# Shaping a minibinder against a bacterial FMN reductase

We start with a helical minibinder of 81 residues, its long first helix lying across surface loops of our target, a bacterial FMN reductase [NAD(P)H].

Here is the target: MDAIEALTTRRSCRSFKQEQIKDEELKTILDCGLNAPSGMNKQSSKIVVVQNQEEIKELSKLNAFIWGKEADPFYGAPTVCFIFVPKDESNGIKDGSLVIGAMQTGAYALNIGSCWINRCKEMFELEKGQQYFQKWHLEDYVGVGCCILGYVEKALPEKKILENRIIQGGK

And here is the starting design: QKELTEEEQYYEIVAEEAIYWLEYYVEYLAKNGTSEQAKKDLKAAKKFLKAFKNGDSSEETVKAFIKKFFKNDDDFFAHAQ

Predicted starting complex, target first:
């Protein structure tokens, strides 16, 4: 898919098939994220890929606990990617956010659904979340966001774009 | 017919997004909700879904929906992108 087409037609997905995406497809999406811009090309962000269904279920419960609702905030996605930055990284939120944006566009270009899921800082501050940080050796990191991935089960309709968001400065 | 203001356009978009989220959440709660709170939330979710599908995109209804299911406006807008 052409890059401009992907950027102008991309729509988030909250309904996924249970079939796992192919390793080649995942690698391509991760490469899109790794090529995202960062402050002075520092590239301090890290991506954790979770495809183990028992871990996804446990992590979903941590996220739902922060939300305070009985829900699956990962919408049944078979792949969940978390983006982390060092706690002392002053540009970390911006850098990590661009990683997810690039991953979402890359996924769409491959006809793979994606969605940004919030509460990734708070869910890893919980005791069980800290156990995952220990496992991943990310104790000095903070969660920026989560990109869920999977084949689309139910597509959202075309997005409506609000007017009057472009202000012409001087020419 | 009257053209929509920027604010009215905004609430129509939010109401439409709420429909898609509510369709998911109603289905999720119907399949997985076992608590008394989940049953109450299912009833409320169906009520909001019906209102939005019937064309209610008022600021009042949108704000009540957000308050019911999210911590605040920021939580809703950041919830899933």
């Amino acid at each position: 898919m052409d890059a401009i087409e992907a950027l102008t037609t991309r729509r988030s997905c909250r309904s996924f098939k249970q079939e796992q995406i192919k390793d080649e497809e995942l690698k391509t999406i991760l490469d899109c994220g790794l090529n995202a811009p960062s402050g002075m090309n520092k590239q301090s962000s890290k991506i954790v890929v979770v495809q183990n269904q028992e871990e996804i279920k446990e992590l979903s419960k941590l996220n739902a606990f922060i939300w305070g609702k009985e829900a699956d905030p990962f919408y049944g996605a078979p792949t969940v990617c978390f983006i982390f930055v060092p706690k002392d990284e002053s540009n970390g939120i911006k850098d990590g956010s661009l990683v997810i944006g690039a991953m979402q566009t890359g996924a769409y270009a491959l006809n793979i659904g994606s969605c940004w899921i919030n509460r990734c800082k708070e869910m890893f501050e919980l005791e069980k979340g800290q156990q995952y940080f220990q496992k991943w050796h990310l104790e000095d990191y903070v969660g920026v966001g989560c990109c869920i991935l999977g084949y689309v089960e139910k597509a959202l309709p075309e997005k409506k774009i609000l007017e009057n968001r472009i202000i012409q400065g001087g020419k | 017919q009257k053209e929509l203001t920027e604010e009215e356009q905004y609430y129509e978009i939010v109401a439409e997004e709420a429909i898609y989220w509510l369709e998911y959440y109603v289905e999720y709660l119907a399949k997985n909700g076992t608590s008394e709170q989940a049953k109450k939330d299912l009833k409320a979710a169906k009520k909001f879904l019906k209102a939005f599908k019937n064309g209610d995109s008022s600021e009042e209804t949108v704000k009540a929906f957000i308050k019911k299911f999210f911590k605040n406006d920021d939580d809703f807008f950041a919830h899933a992108q």

Along helix 1, binder E17 pairs with target R11 and R14, while binder W21, Y24, Y25 and Y28 face the target stretch from W67 to Y75. Helices 2 and 3 also reach that stretch, and the binder's tail meets target W116, N118 and R119.

Every structure and outcome here comes from computation, with nothing measured at the bench. Each variant is made from, and compared with, the best design so far, which I'll call the reference.

## 1. Y24H

Y24H is predicted to bind on par with the reference. On helix 1, the tyrosine rests against target Y75 and hydrogen bonds to the backbone of target D72. Histidine keeps the ring contact and drops the bond, which suggests that this bond is dispensable.

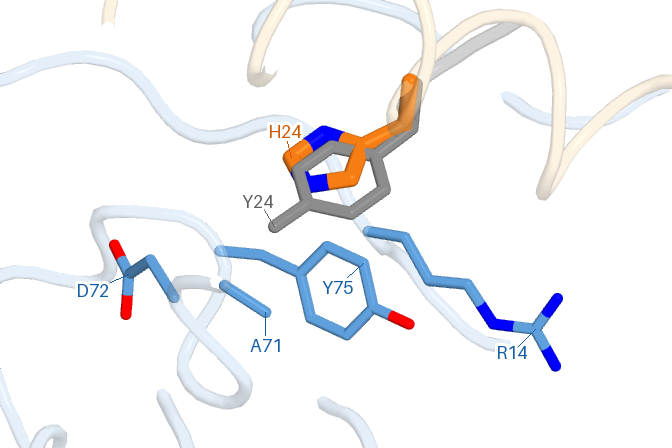
Y24H near target D72 and Y75, with the old side chain in gray, the new one in orange and target residues in blue. Each close-up shows one of several predicted models, with close polar atoms joined by dashes; the description keeps to bonds found in a majority of the models.

## 2. D75M

With D75M, we get a comparable predicted binder. Methionine gives up a salt bridge from helix 4 to target R119 and only grazes target W67. Perhaps the bridge earns little more than it costs to pull its charges out of water.

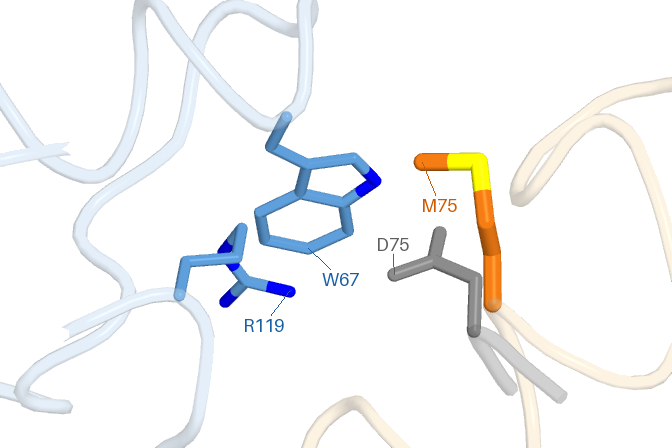
D75M with target W67 and R119.

## 3. Y10W

The Y10W variant is expected to bind about as tightly as the reference. This helix 1 position just brushes target L162 with either ring, so the extra bulk finds nothing new to hold.

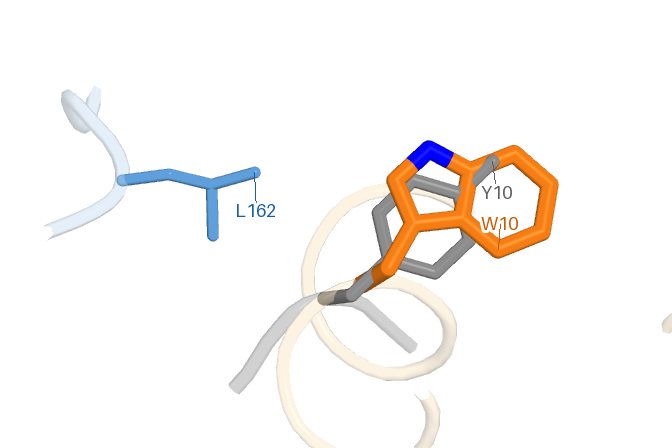
Y10W beside target L162.

## 4. H79V

In H79V, modelled binding is as strong as in the reference. The histidine, on helix 4, lies against target W67 and hydrogen bonds to target Y75 and R119. Valine offers only a bond from its backbone to target R14, and binder Q81 stops packing against target W116. The contacts don't explain why these losses cost so little.

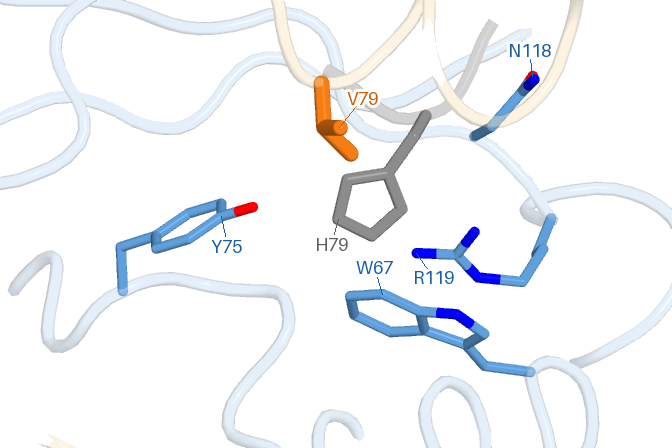
H79V among target W67, Y75, N118 and R119.

## 5. N32F/K68L

For N32F/K68L, predicted affinity matches the reference. Position 32, on helix 1, skims target E70 before and after. Position 68, on helix 3, bonds to target K69 through its own backbone, which leucine can do just as well. Binder T34 gains a hydrogen bond to target E70, with no evident benefit.

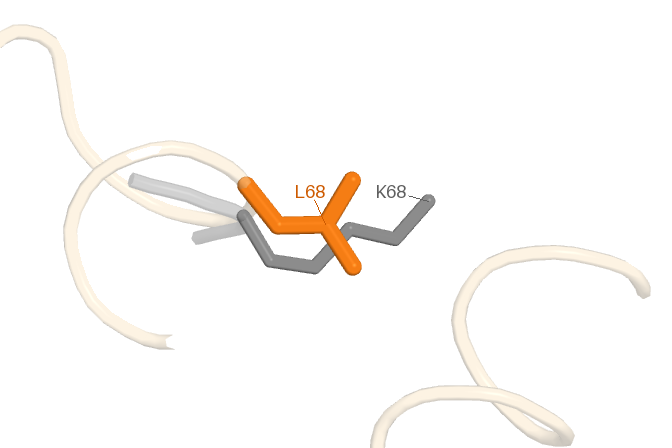
K68L, with no target residue near enough to draw.

## 6. E17R

E17R is predicted to bind more loosely than the reference. The glutamate on helix 1 forms salt bridges with target R11 and R14, and the swap puts a positive charge where two others are waiting. Repulsion is the natural inference, but this variant has no reliable placement on the target, so we can't inspect its contacts. We keep the glutamate.

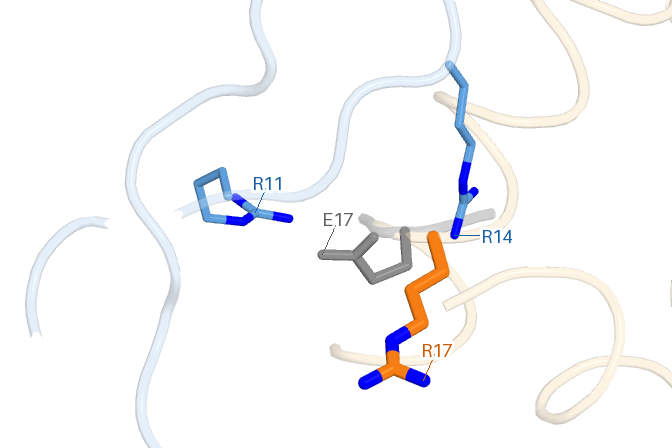
E17R with target R11 and R14.

## 7. E6Q/G33H

E6Q/G33H gives a binder of comparable computed strength. Early in helix 1, glutamine trades contact with target N164 for packing against target L162 and a hydrogen bond to the backbone of target E163. Loop position 33 stays at the fringe of target E70, which gains a hydrogen bond from binder T34 and loses its packing with binder Y28. These exchanges may simply cancel.

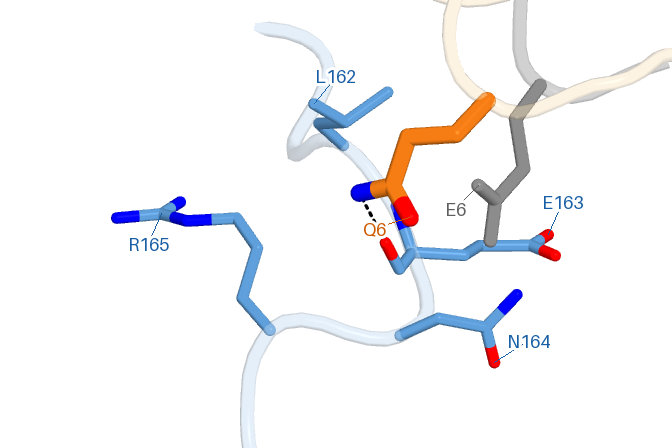
E6Q alongside target L162, E163 and N164.

## 8. F69I

We expect the F69I variant to hold the target about as tightly as the reference does. On helix 3, F69 hydrogen bonds through its backbone to target W67, whereas isoleucine makes only glancing contact with target W67 and K69. Binder Y25 also comes away from target A71. Neither lost contact seems essential.

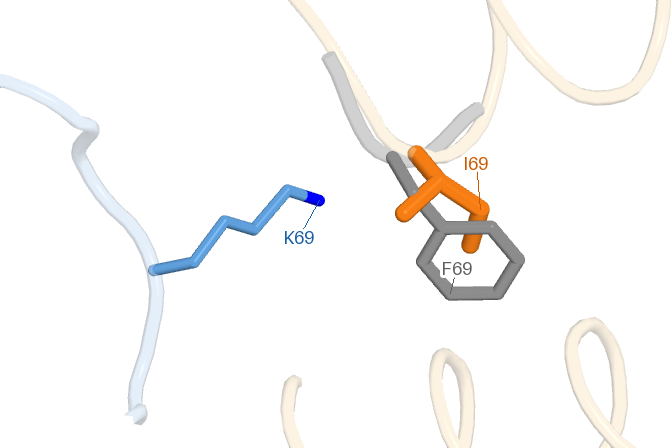
F69I near target K69.

## 9. E16T

In E16T, the modelled grip is as strong as the reference's. The glutamate lies against target K160 and forms a salt bridge with it, while the shorter threonine makes no lasting contact. So a salt bridge on helix 1 can look convincing and apparently add little.

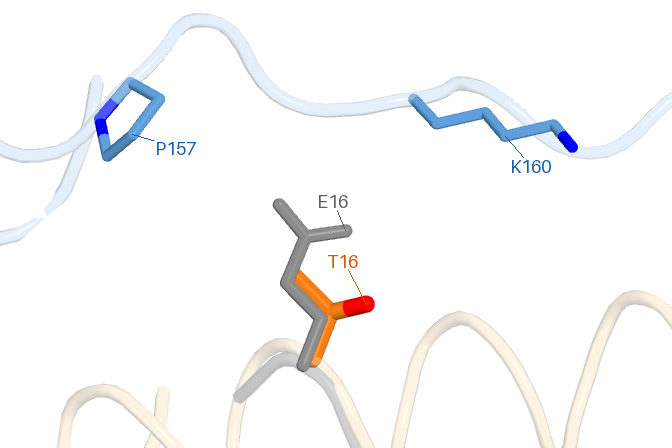
E16T with target P157 and K160.

## 10. T34L/K68A

T34L/K68A leaves predicted affinity level with the reference. Loop position 34 hardly meets target E70 either way, and alanine at 68 preserves the backbone bond to target K69. Lysine, leucine and alanine all serve there, as you'd expect when the main chain makes the contact.

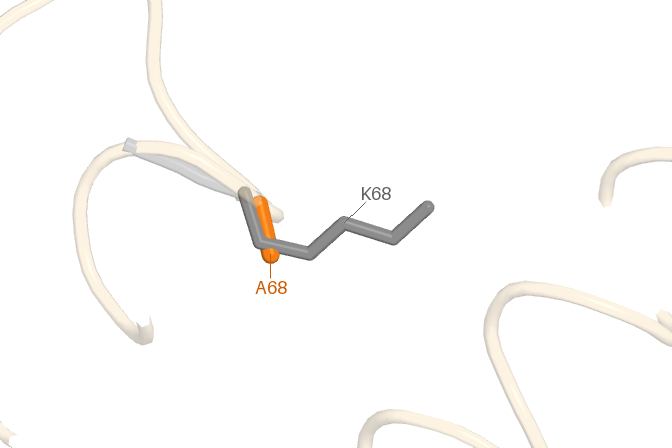
K68A, with no target residue within drawing distance.

## 11. E16V/F69L

E16V/F69L also comes out on par in predicted binding. Valine loses the salt bridge and packing with target K160. Leucine loses the backbone bond to target W67 and only brushes that residue and target K69. Both positions appear tolerant even when changed together, and our reference is still the starting design.

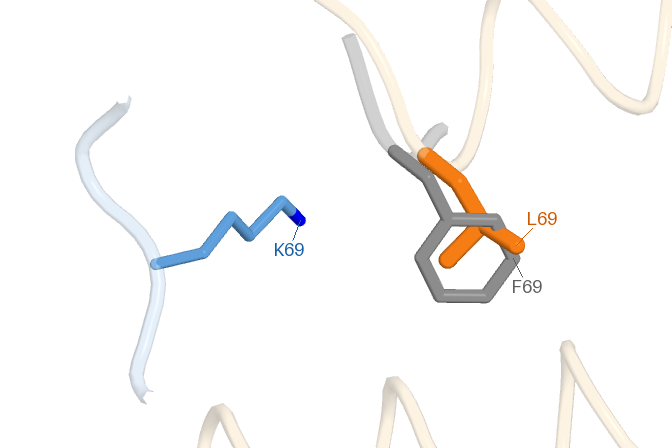
F69L beside target K69.

## 12. Y20K/E23I

With Y20K/E23I, we get a weaker predicted binder. On helix 1, Y20 covers target L156 and P157, and E23 pairs with target K154. The swaps replace a ring suited to that nonpolar patch with a charge, and remove the lysine's acidic partner. Either could hurt, but they come together and the new pose is too uncertain to read. We carry neither forward.

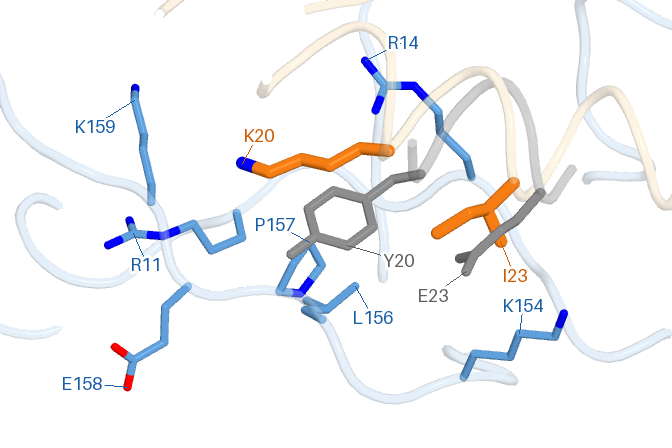
Y20K/E23I with target residues including K154, L156 and P157.

## 13. W21F/E27K

The W21F/E27K variant is predicted to bind more tightly than the reference. Both swaps sit on helix 1. Phenylalanine still packs against target W67 but lacks the ring NH for tryptophan's hydrogen bond to target Y75. Position 27 has no persistent target contact before or after.

Now consider the neighbours. Binder Y25 gains packing against target W67, and binder Y24 exchanges its bond to the backbone of target D72 for bonds to that side chain and to the backbone of target G76. A smaller ring may let them settle in, or the charge reversal may act at a distance; we can't separate the two. This pair becomes our reference.

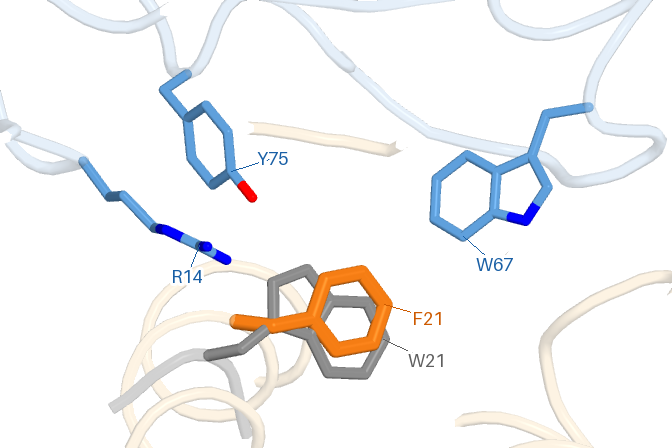
W21F among target R14, W67 and Y75.

## 14. F70L/A78G

In F70L/A78G, modelled binding is weaker than in the new reference. Binder F70, in a loop, rests on target W67, and binder A78, on helix 4, rests on target N118. Both contacts fade to a light touch. Elsewhere, binder E17 loses its bridge to target R14, and binder Y24 reverts to its earlier bonding. New backbone bonds from binder A80 and Q81 to target S12 and R10 apparently don't compensate. Lost packing or a helix loosened by glycine could be responsible, and we keep neither swap.

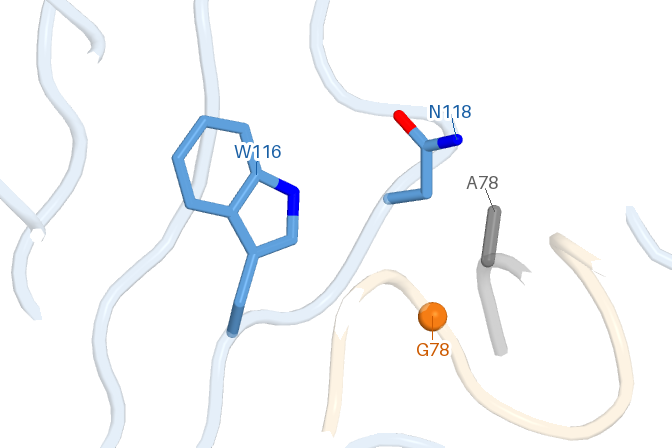
A78G near target W116 and N118, with the old binder overlaid on the new pose.

## 15. Y24H

Y24H, now on the W21F/E27K background, has predicted affinity matching the reference. Histidine stays against target Y75 and replaces the bonds to target D72 and G76 with one to the D72 backbone. That should make us cautious about crediting the tyrosine's new bonds for the gain in variant 13. The reference keeps Y24.

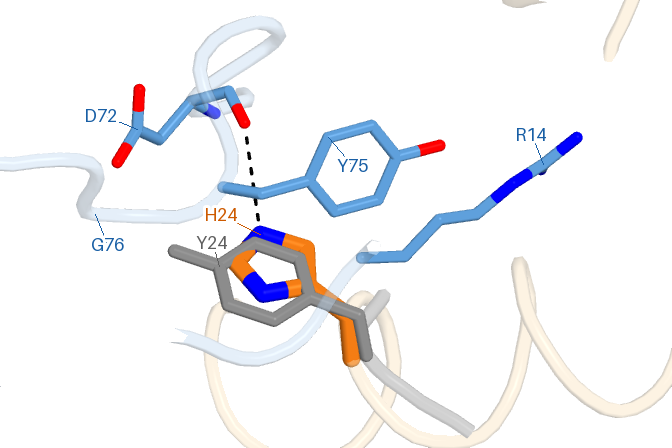
Y24H with target D72, Y75 and G76.

## 16. Y28M

Y28M is predicted to be a looser binder than the reference. The tyrosine, on helix 1, spans target E70, A71 and D72, and methionine holds only the latter two. Binder Y25 also loses its bond to the backbone of target E70, while binder E17 gains a backbone bond to target R14. A slim, flexible chain probably covers this loop less well than a flat ring, and we leave the swap behind.

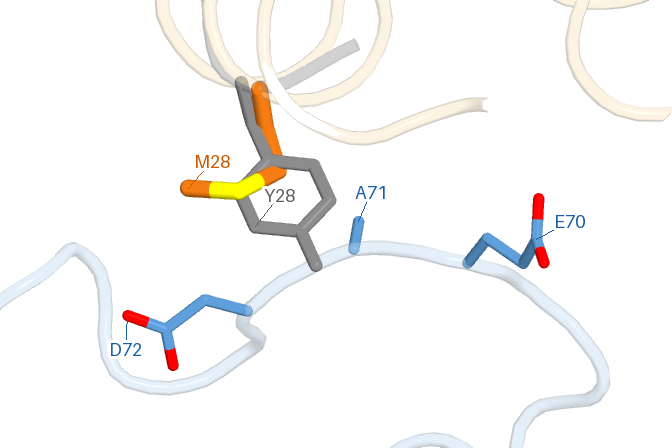
Y28M against target E70, A71 and D72.

## 17. Y28W

With Y28W, we get a far stronger predicted binder, and it becomes the reference. Tryptophan lies on the same target residues as tyrosine: E70, A71 and D72. Binder S35 adds a backbone bond to target E70, while the bonds from binder Y25 to target E70 and binder K68 to target K69 disappear.

The Y25 bond goes with both methionine and tryptophan, so its loss can't account for their opposite outcomes. The contacts alone don't explain so large a gain, but broader, rigid coverage of the loop would fit the order we see: methionine, then tyrosine, then tryptophan.

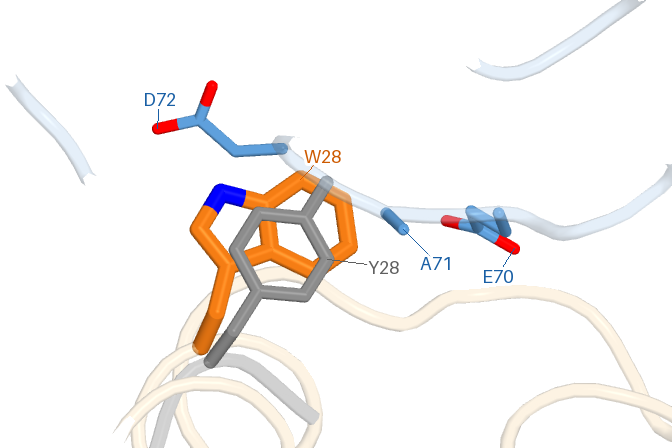
Y28W against target E70, A71 and D72.

## What this target wants

Our best design is W21F/E27K/Y28W. It has a confidently modelled interface and is predicted to bind far better than the start.

Here is its sequence: QKELTEEEQYYEIVAEEAIYFLEYYVKWLAKNGTSEQAKKDLKAAKKFLKAFKNGDSSEETVKAFIKKFFKNDDDFFAHAQ

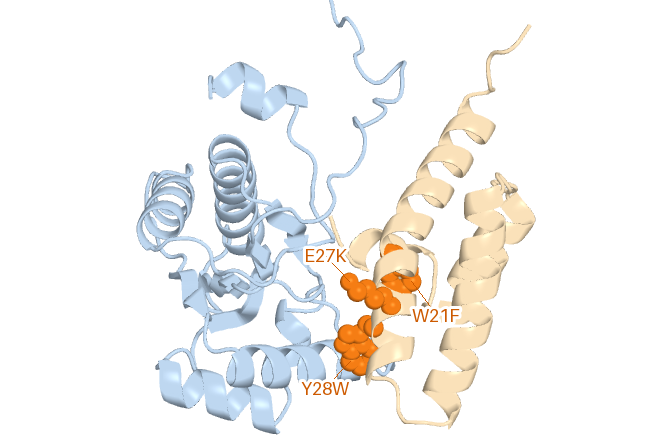
The whole final complex, with the target in pale blue, the binder in pale orange and the side chains changed by W21F/E27K/Y28W as orange spheres.

Above all, the predictions favor an aromatic face on helix 1. They favor tryptophan at binder position 28, over target E70 to D72, and accept tyrosine or histidine at 24, against target Y75. Phenylalanine at 21, against target W67, is favored together with lysine at 27, though neither is tested alone.

They also favor keeping binder E17 opposite target R11 and R14. Judging from paired swaps, keep binder Y20 on target L156 and P157 along with E23 near target K154, and keep binder F70 and A78 packed against target W67 and N118. Binder positions 6, 10, 16, 32 to 34, 68, 69, 75 and 79 tolerate the swaps tried, without gaining from them.

What the predictions tell us to avoid is a positive charge at binder position 17, a flexible chain in place of the ring at 28, and the paired losses of packing or charge at 20 and 23 or at 70 and 78.